Substitutions in a nanobody modelled against a thioesterase domain

The target was a thioesterase domain-containing protein from Alphaproteobacteria.

Target sequence: MEHDLIKAGWSLEPDDGFIGHVGGLWHRTLDGQPQFAFVALPIHANRNGWVHGGMLMTFMDRGLGQTARLSAGAVRGATISLNHQFLAPVKIGDFVEMTPCVTKMSSRMVFMSAIASVADNPVLSAQGVWRVSHSKS

Starting nanobody, numbered sequentially rather than by antibody convention: QVQLVESGGGLVQAGGSLRLSCAASGIKIRNSAMAWYRQDPGKQRALVARIVTNNITVYDDSVKGRFTISRDNAKNTVHLQMNSLKPEDTAVYYCNAADFPDFELYWGQGTQVTVSS

The predicted pose of the binder on its target:
């Protein structure tokens, strides 16, 4: 599994905090498009055995937030709002991927959207706004 | 190691034009948000123009309609076309890259633009 992801150009982002604790996120950049993914693990299961909506929201917040920060050339970013529409259940073992889209930006605010998919089938849509901070030096 | 090298600065009369270039190595700029910043003596760097990987652009209000940022992914260069130059455009201009694969910011060493009245 991980070996095949690395061959396809995915890298697992190291993280000692919350994101690492929930299994980490994979990223790659394909022809100018940053992409993010996670592998659905048993630790993500809700009471019905599907991936918990909170994990999906965590995934979207991290991927969209990092893209917002970098797109603005900022050193910090904070989520102002992030809306989700849950379109289909996600199973343990699924590979969930999304391609962030910057829809509008200013020097301090970045508007983002994305659809998360499993095997090209949409499972989640999201739209959000980040406030970003540039270097203080 | 990543390097950004600016060129194309110099002395120009008001109303004239300059084209700044930034040659990148160690990264592929198609995977970066690229920008030009300016620094006036005694002041902090300020954004002039940015172009994101999806080609959305942002300009400082003072340069809108006069400056155009563009990228050439094949040559790994970013440009700033500076038209209708004014003495207040005088500054050191820096190339900046926000690189998506490594999540890092990179800076060039700057090129001087001087606009005489």
């Amino acid at each position: 599994m991980e070996h095949d992801l690395i061959k396809a150009g995915w890298s697992l982002e190291p993280d000692d905090g919350f994101i690492g604790h929930v299994g980490g996120l994979w990223h790659r950049t394909l022809d100018g498009q940053p992409q993010f993914a996670f592998v659905a693990l048993p630790i993500h299961a809700n009471r019905n055995g599907w991936v918990h909506g909170g994990m999906l929201m965590t995934f979207m917040d991290r991927g969209l937030g990092q893209t917002a920060r970098l797109s603005a050339g900022a050193v910090r970013g904070a989520t102002i709002s992030l809306n989700h529409q849950f379109l289909a259940p996600v199973k343990i073992g699924d590979f969930v991927e999304m391609t962030p889209c910057v829809t509008k930006m200013s020097s301090r605010m970045v508007f983002m959207s994305a659809i998360a998919s499993v095997a090209d089938n949409p499972v989640l849509s999201a739209q959000g706004v980040w406030r970003v901070s540039h270097s203080k030096s | 190691q990543v390097q950004l090298v600016e060129s194309g600065g110099g002395l120009v009369q008001a109303g004239g034009s300059l084209r700044l270039s930034c040659a990148a190595s160690g990264i592929k700029i198609r995977n970066s948000a690229m920008a030009w910043y300016r620094q006036d003596p005694g002041k902090q760097r300020a954004l002039v123009a940015r172009i994101v990987t999806n080609n959305i652009t942002v300009y400082d209000d003072s340069v809108k309609g006069r400056f155009t940022i563009s990228r050439d992914n094949a040559k790994n260069t970013v440009h700033l076309q500076m038209n209708s130059l004014k003495p207040e455009d005088t500054a050191v201009y820096y190339c900046n890259a926000a690189d998506f694969p490594d999540f890092e910011l990179y800076w060039g060493q700057g090129t001087q633009v001087t606009v005489s009245s």

All structures and changes in binding described here were computed, and none was measured at the bench.

The first mutant was Ala33Ser/Thr53Asn. In CDR1, Ala33 rested against target Ser71, while Thr53 in CDR2 touched target Gly32 and hydrogen-bonded to its backbone. Predicted affinity rose, and this mutant became the baseline for further changes. Asn53 kept the bond to Gly32, and Ser33 added one to the Ser71 backbone. A small hydroxyl satisfying exposed main chain plausibly helped, though the two substitutions were not separated.

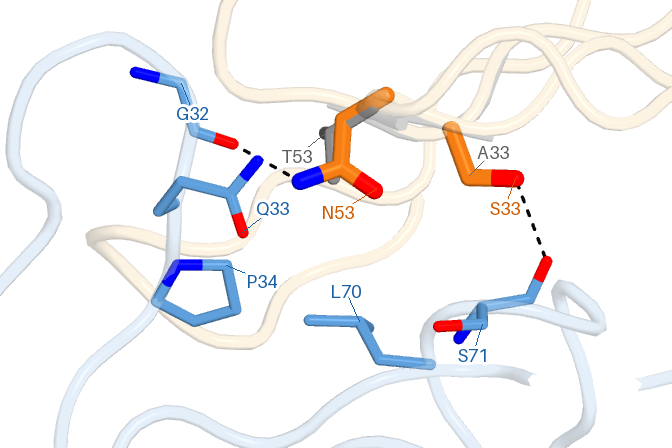
Ala33Ser/Thr53Asn near target Gly32, Pro34 and Ser71, with old side chains gray, new ones orange and target residues blue. Only one of the repeated predictions is pictured each time, with dashes for its possible hydrogen bonds; only those that persist from model to model count as bonds in the text.

Arg50Phe/Ala98Arg changed a CDR2 arginine that bonded to the backbone of target Ala72 and lay against Met105, along with a CDR3 alanine touching target Leu70. The model classed it as strongly affinity-lowering. The nanobody adopted another pose, with Phe50 on target Ile6 and Ser11, and Arg98 also on Ser11. Losing a hydrogen-bond donor and crowding Leu70 could each have displaced it.

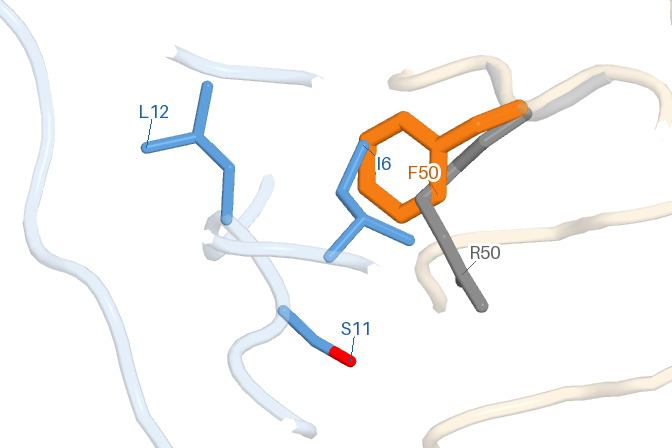
Arg50Phe near target Ile6, Ser11 and Leu12, with the earlier binder overlaid.

In Arg30Leu/Val52Gln, the original CDR1 arginine only grazed target Gly32, and the CDR2 valine sat on target Met105. The complex was predicted to form far less readily. Leu30 met Gly32, and Gln52 reached the target Ser71 backbone while retaining Met105, but binder Asn54 and Ile56 both lost hold of target Val102. The longer, polar glutamine may have shifted CDR2.

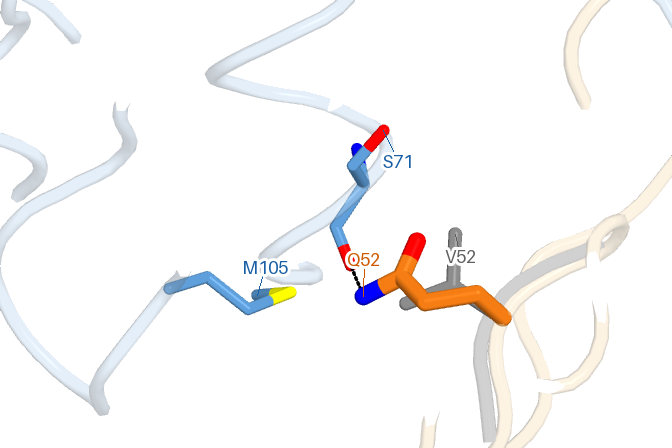
Val52Gln beside target Ser71 and Met105.

Val52Ala/Phe100Leu trimmed the same valine and the CDR3 ring lying across target Pro34, Leu70 and Ser71. It severely impaired modelled binding. No reliable pose emerged, so I could only suspect that too much hydrophobic surface had been removed.

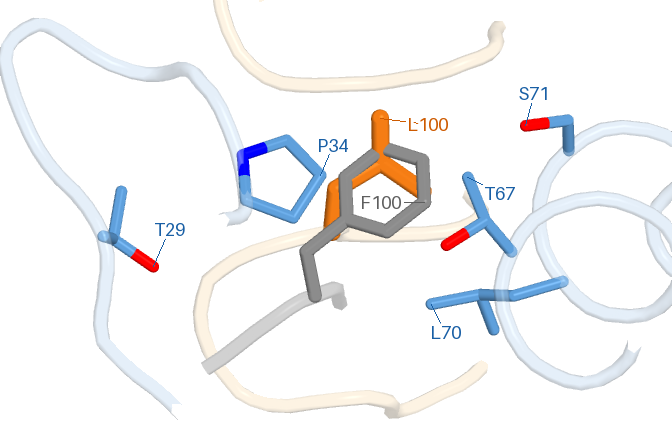
Phe100Leu among target Thr29, Pro34, Thr67, Leu70 and Ser71.

Asn31Arg/Arg50Leu replaced Asn31, which touched target Thr29 and bonded to the Gly32 backbone, together with the arginine bonded to Ala72. Expected affinity fell sharply, and the model could not place the nanobody with confidence. Leucine has no side-chain donor for Ala72, although the bulky Arg31 may also have contributed.

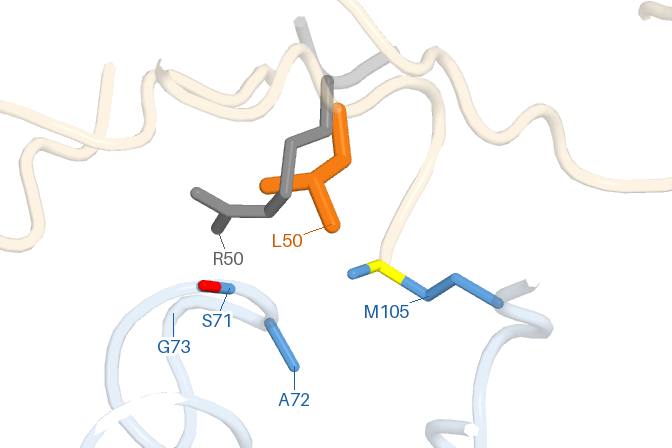
Arg50Leu near target Ser71, Ala72, Gly73 and Met105.

Next came Asn31Ser/Ile56Val/Asp99Tyr. Besides Asn31, it altered CDR2 Ile56, which leaned on target Val102, and CDR3 Asp99, which brushed target Leu70. The computed result was a gain in affinity, making this the baseline. Val56 kept Val102, Ser31 and Tyr99 made only glancing contact, and binder Tyr37 lost a hydrogen bond to target His134. These contacts did not explain the gain.

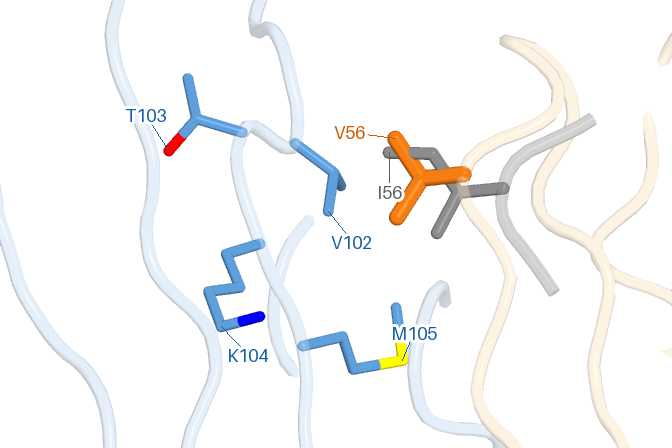
Ile56Val beside target Val102, Thr103, Lys104 and Met105.

Ser33Arg/Arg50Tyr/Phe103Leu changed the residues bonded to target Ser71 and Ala72, plus a CDR3 ring contacting target His27, Phe36 and Leu70. Much of the predicted affinity was lost. Arg33 bonded to the backbones of both Ser71 and Ala72, Tyr50 lay on Met105, and Leu103 kept the ring's partners while adding target Glu13 and Arg69. CDR3 gained other contacts too, but binder Val52, Asn53 and Asn54 let go of Met105, Gly32 and Val102, respectively. The additions apparently could not compensate for loosening CDR2.

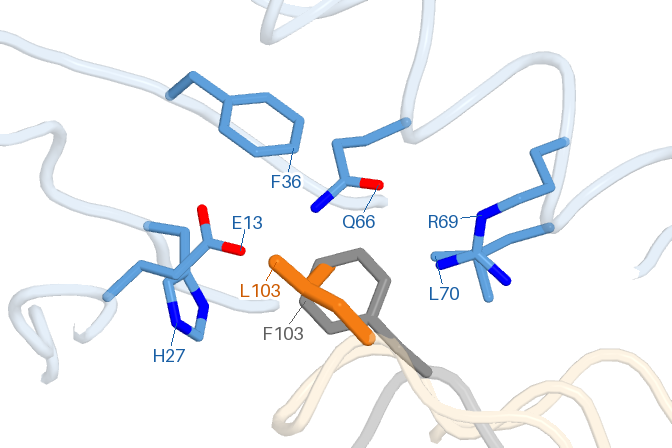
Phe103Leu among target Glu13, His27, Phe36, Arg69 and Leu70.

Ser32Ala/Phe103Trp paired that same ring with a CDR1 serine that had no persistent target contact. It was modelled as affinity-enhancing and became the baseline. Trp103 exchanged His27 for target Pro34, Gln66 and Thr67 while keeping Phe36 and Leu70, and binder Phe100 also reached Thr67. The broader indole probably covered this largely hydrophobic patch better. Ala32 still made no steady contact, but an indirect effect on its loop remained possible.

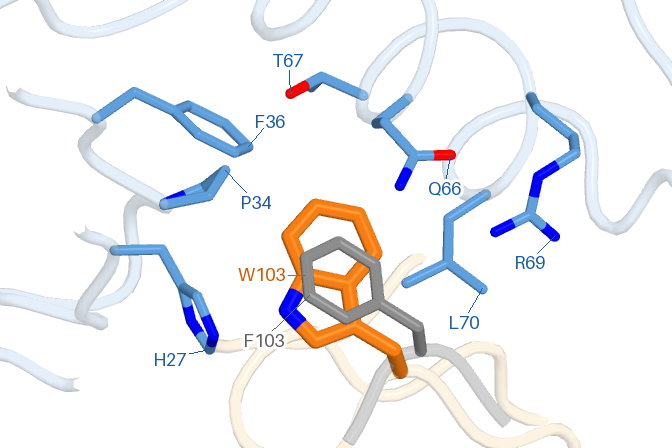
Phe103Trp among target His27, Pro34, Phe36, Gln66, Thr67 and Leu70.

Val58Ala/Phe100Tyr involved a CDR2 valine on target Met105 and Ser106, and the ring on Pro34, Thr67, Leu70 and Ser71. The complex was expected to form about as readily, so the baseline stood. Ala58 retained both neighbours, Tyr100 lost Thr67 but hydrogen-bonded to Ser71, and binder Arg50 picked up Met105. Both substitutions seemed tolerated, unless their effects cancelled.

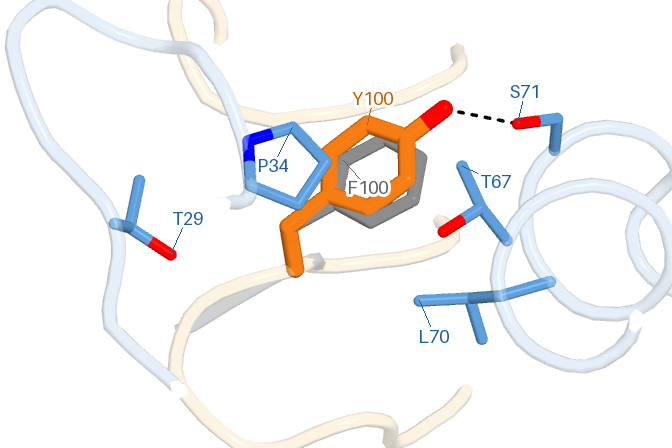
Phe100Tyr near target Pro34, Thr67, Leu70 and Ser71.

Arg50Phe/Val56Leu altered the CDR2 contacts with target Ala72 and Val102. It greatly weakened predicted binding. The pose changed again, putting Phe50 on target Ile6 and Ser11, with Leu56 just reaching Leu12. Both displaced mutants shared Phe50, which made it the likelier cause.

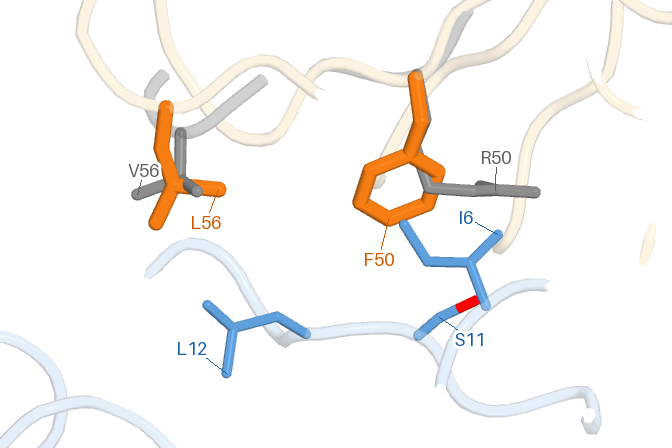
Arg50Phe/Val56Leu near target Ile6, Ser11 and Leu12, with the earlier binder overlaid.

Arg50His/Asn53Ala/Tyr99Phe replaced the residues bonded to target Ala72 and Gly32, and the tyrosine skimming Leu70. Computed affinity dropped steeply, leaving no trustworthy pose. Histidine may have been too short to reach Ala72, and alanine offered no polar side chain to Gly32.

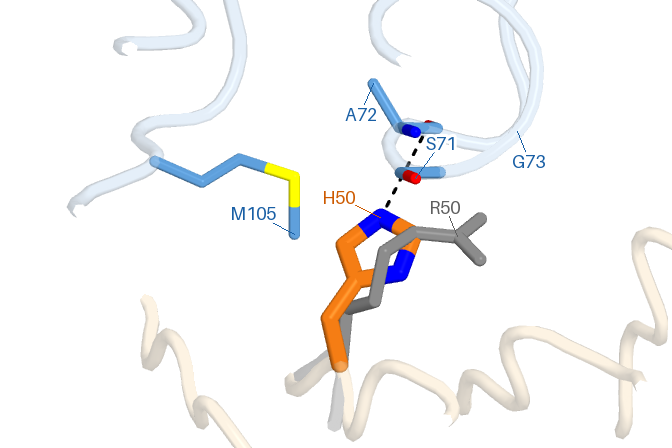
Arg50His near target Ser71, Ala72, Gly73 and Met105.

In Ser31Phe/Leu105Met, the original serine lightly touched target Thr29 and Gly32, and the CDR3 leucine covered target Gly73. The prediction was a loss in affinity. Phe31 lay against target Asp31 and Gly32, while binder Met105 stayed on Gly73. A ring beside a carboxylate, or methionine's flexibility, might have been costly, but the contacts gave no clear answer.

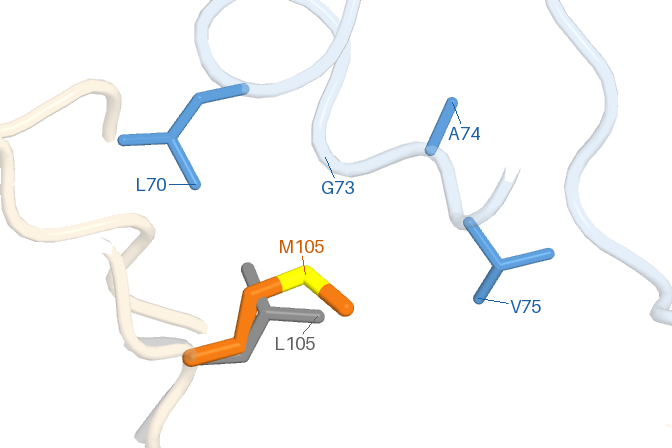
Leu105Met near target Leu70, Gly73, Ala74 and Val75.

Val52Leu/Tyr99Gly changed the valine spanning target Val102 and Met105 and the tyrosine at the edge of Leu70. A large share of modelled affinity was lost, and no dependable pose remained. With glutamine, alanine and leucine all in poorer mutants, position 52 appeared to favor valine's compact, branched shape, although Gly99 could also have loosened CDR3.

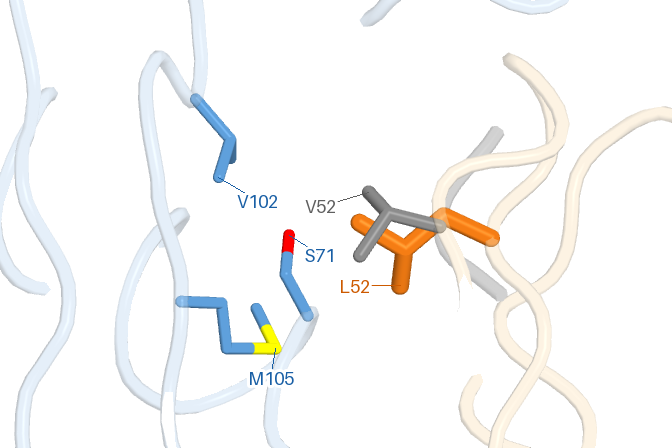
Val52Leu among target Ser71, Val102 and Met105.

Ser31Val/Ser33Met/Arg50Leu replaced the serine near target Thr29 and Gly32 and both residues bonded to the Ser71–Ala72 backbone. It was predicted to be strongly affinity-lowering. The placement was too uncertain to read contacts from, but facing that polar main chain with hydrophobic groups was a plausible cause.

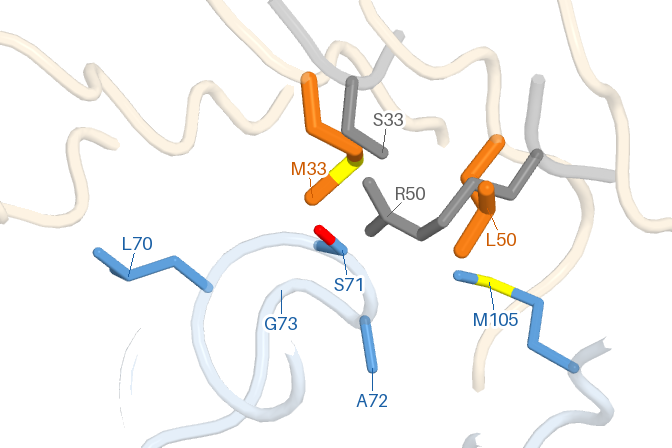
Ser33Met/Arg50Leu near target Leu70, Ser71, Ala72 and Met105.

Ser33Ala/Leu105Gln reverted the serine bonded to target Ser71 and changed the leucine over Gly73. The modelled complex formed less readily. Ala33 still touched Ser71 but lost the hydrogen bond, even as Gln105 gained one to the Gly73 backbone and binder Val52 reached Ser71. This was consistent with a useful Ser33 hydroxyl, though glutamine could have shared the cost.

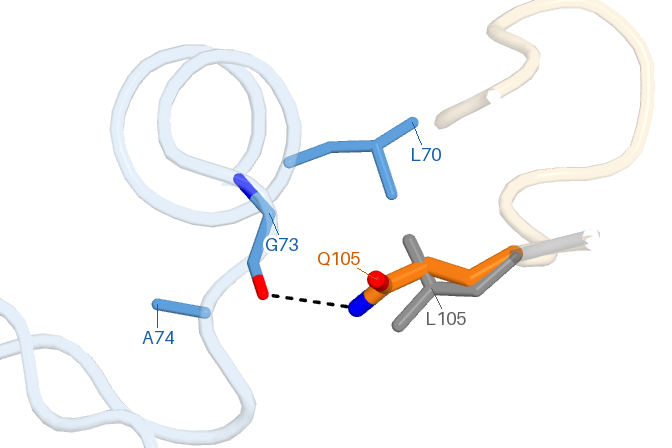
Leu105Gln beside target Leu70, Gly73 and Ala74.

Arg50Lys/Leu105Tyr changed the contacts with target Ala72 and Gly73. It badly impaired predicted binding. Lys50 touched target Ala72 and Met105 without the backbone bond. Tyr105 added contact with Leu70 and bonds to target Arg69 and the Ala74 backbone, but binder Trp103 left Pro34. Positive charge alone seemed insufficient at position 50, and the tyrosine may also have nudged CDR3.

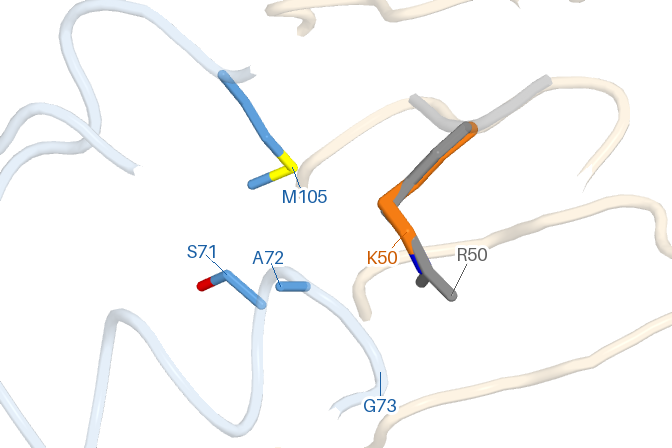
Arg50Lys near target Ser71, Ala72, Gly73 and Met105.

The best design therefore carried Asn31Ser/Ser32Ala/Ala33Ser/Thr53Asn/Ile56Val/Asp99Tyr/Phe103Trp. It had a confidently modelled interface and was predicted to bind far better than the starting nanobody.

Final sequence: QVQLVESGGGLVQAGGSLRLSCAASGIKIRSASMAWYRQDPGKQRALVARIVNNNVTVYDDSVKGRFTISRDNAKNTVHLQMNSLKPEDTAVYYCNAAYFPDWELYWGQGTQVTVSS

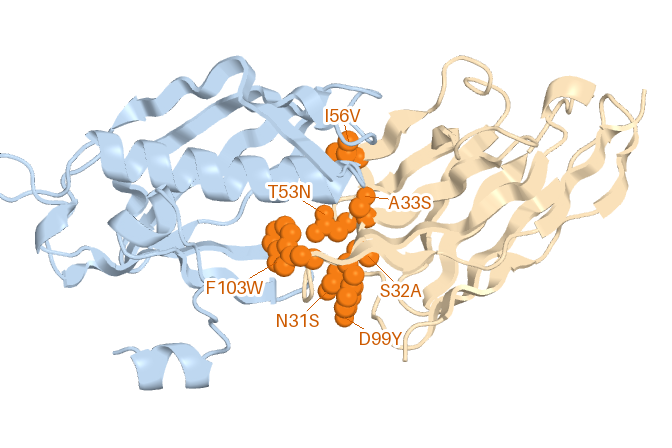
The final complex, with the target pale blue, the binder pale orange and side chains that differ from the start as orange spheres.

For this target, the predictions favored polar partners for exposed backbone: binder Ser33 for target Ser71, Arg50 for Ala72, Asn53 for Gly32 and Asn54 for Val102. Every mutant lacking Arg50 fared far worse, although it was never changed alone. They also favored compact hydrophobic residues at binder positions 52, 56 and 58 against target Val102 and Met105, especially valine at 52. In CDR3, the preference was for phenylalanine or tyrosine at 100 and tryptophan at 103, covering the patch around target Pro34, Phe36 and Leu70, with leucine at 105 over Gly73.

The predictions argued against replacing Arg50 or Val52, putting bulky side chains at 31 or 33, and adding hydrogen bonds at the expense of the CDR2 contacts or the aromatic packing.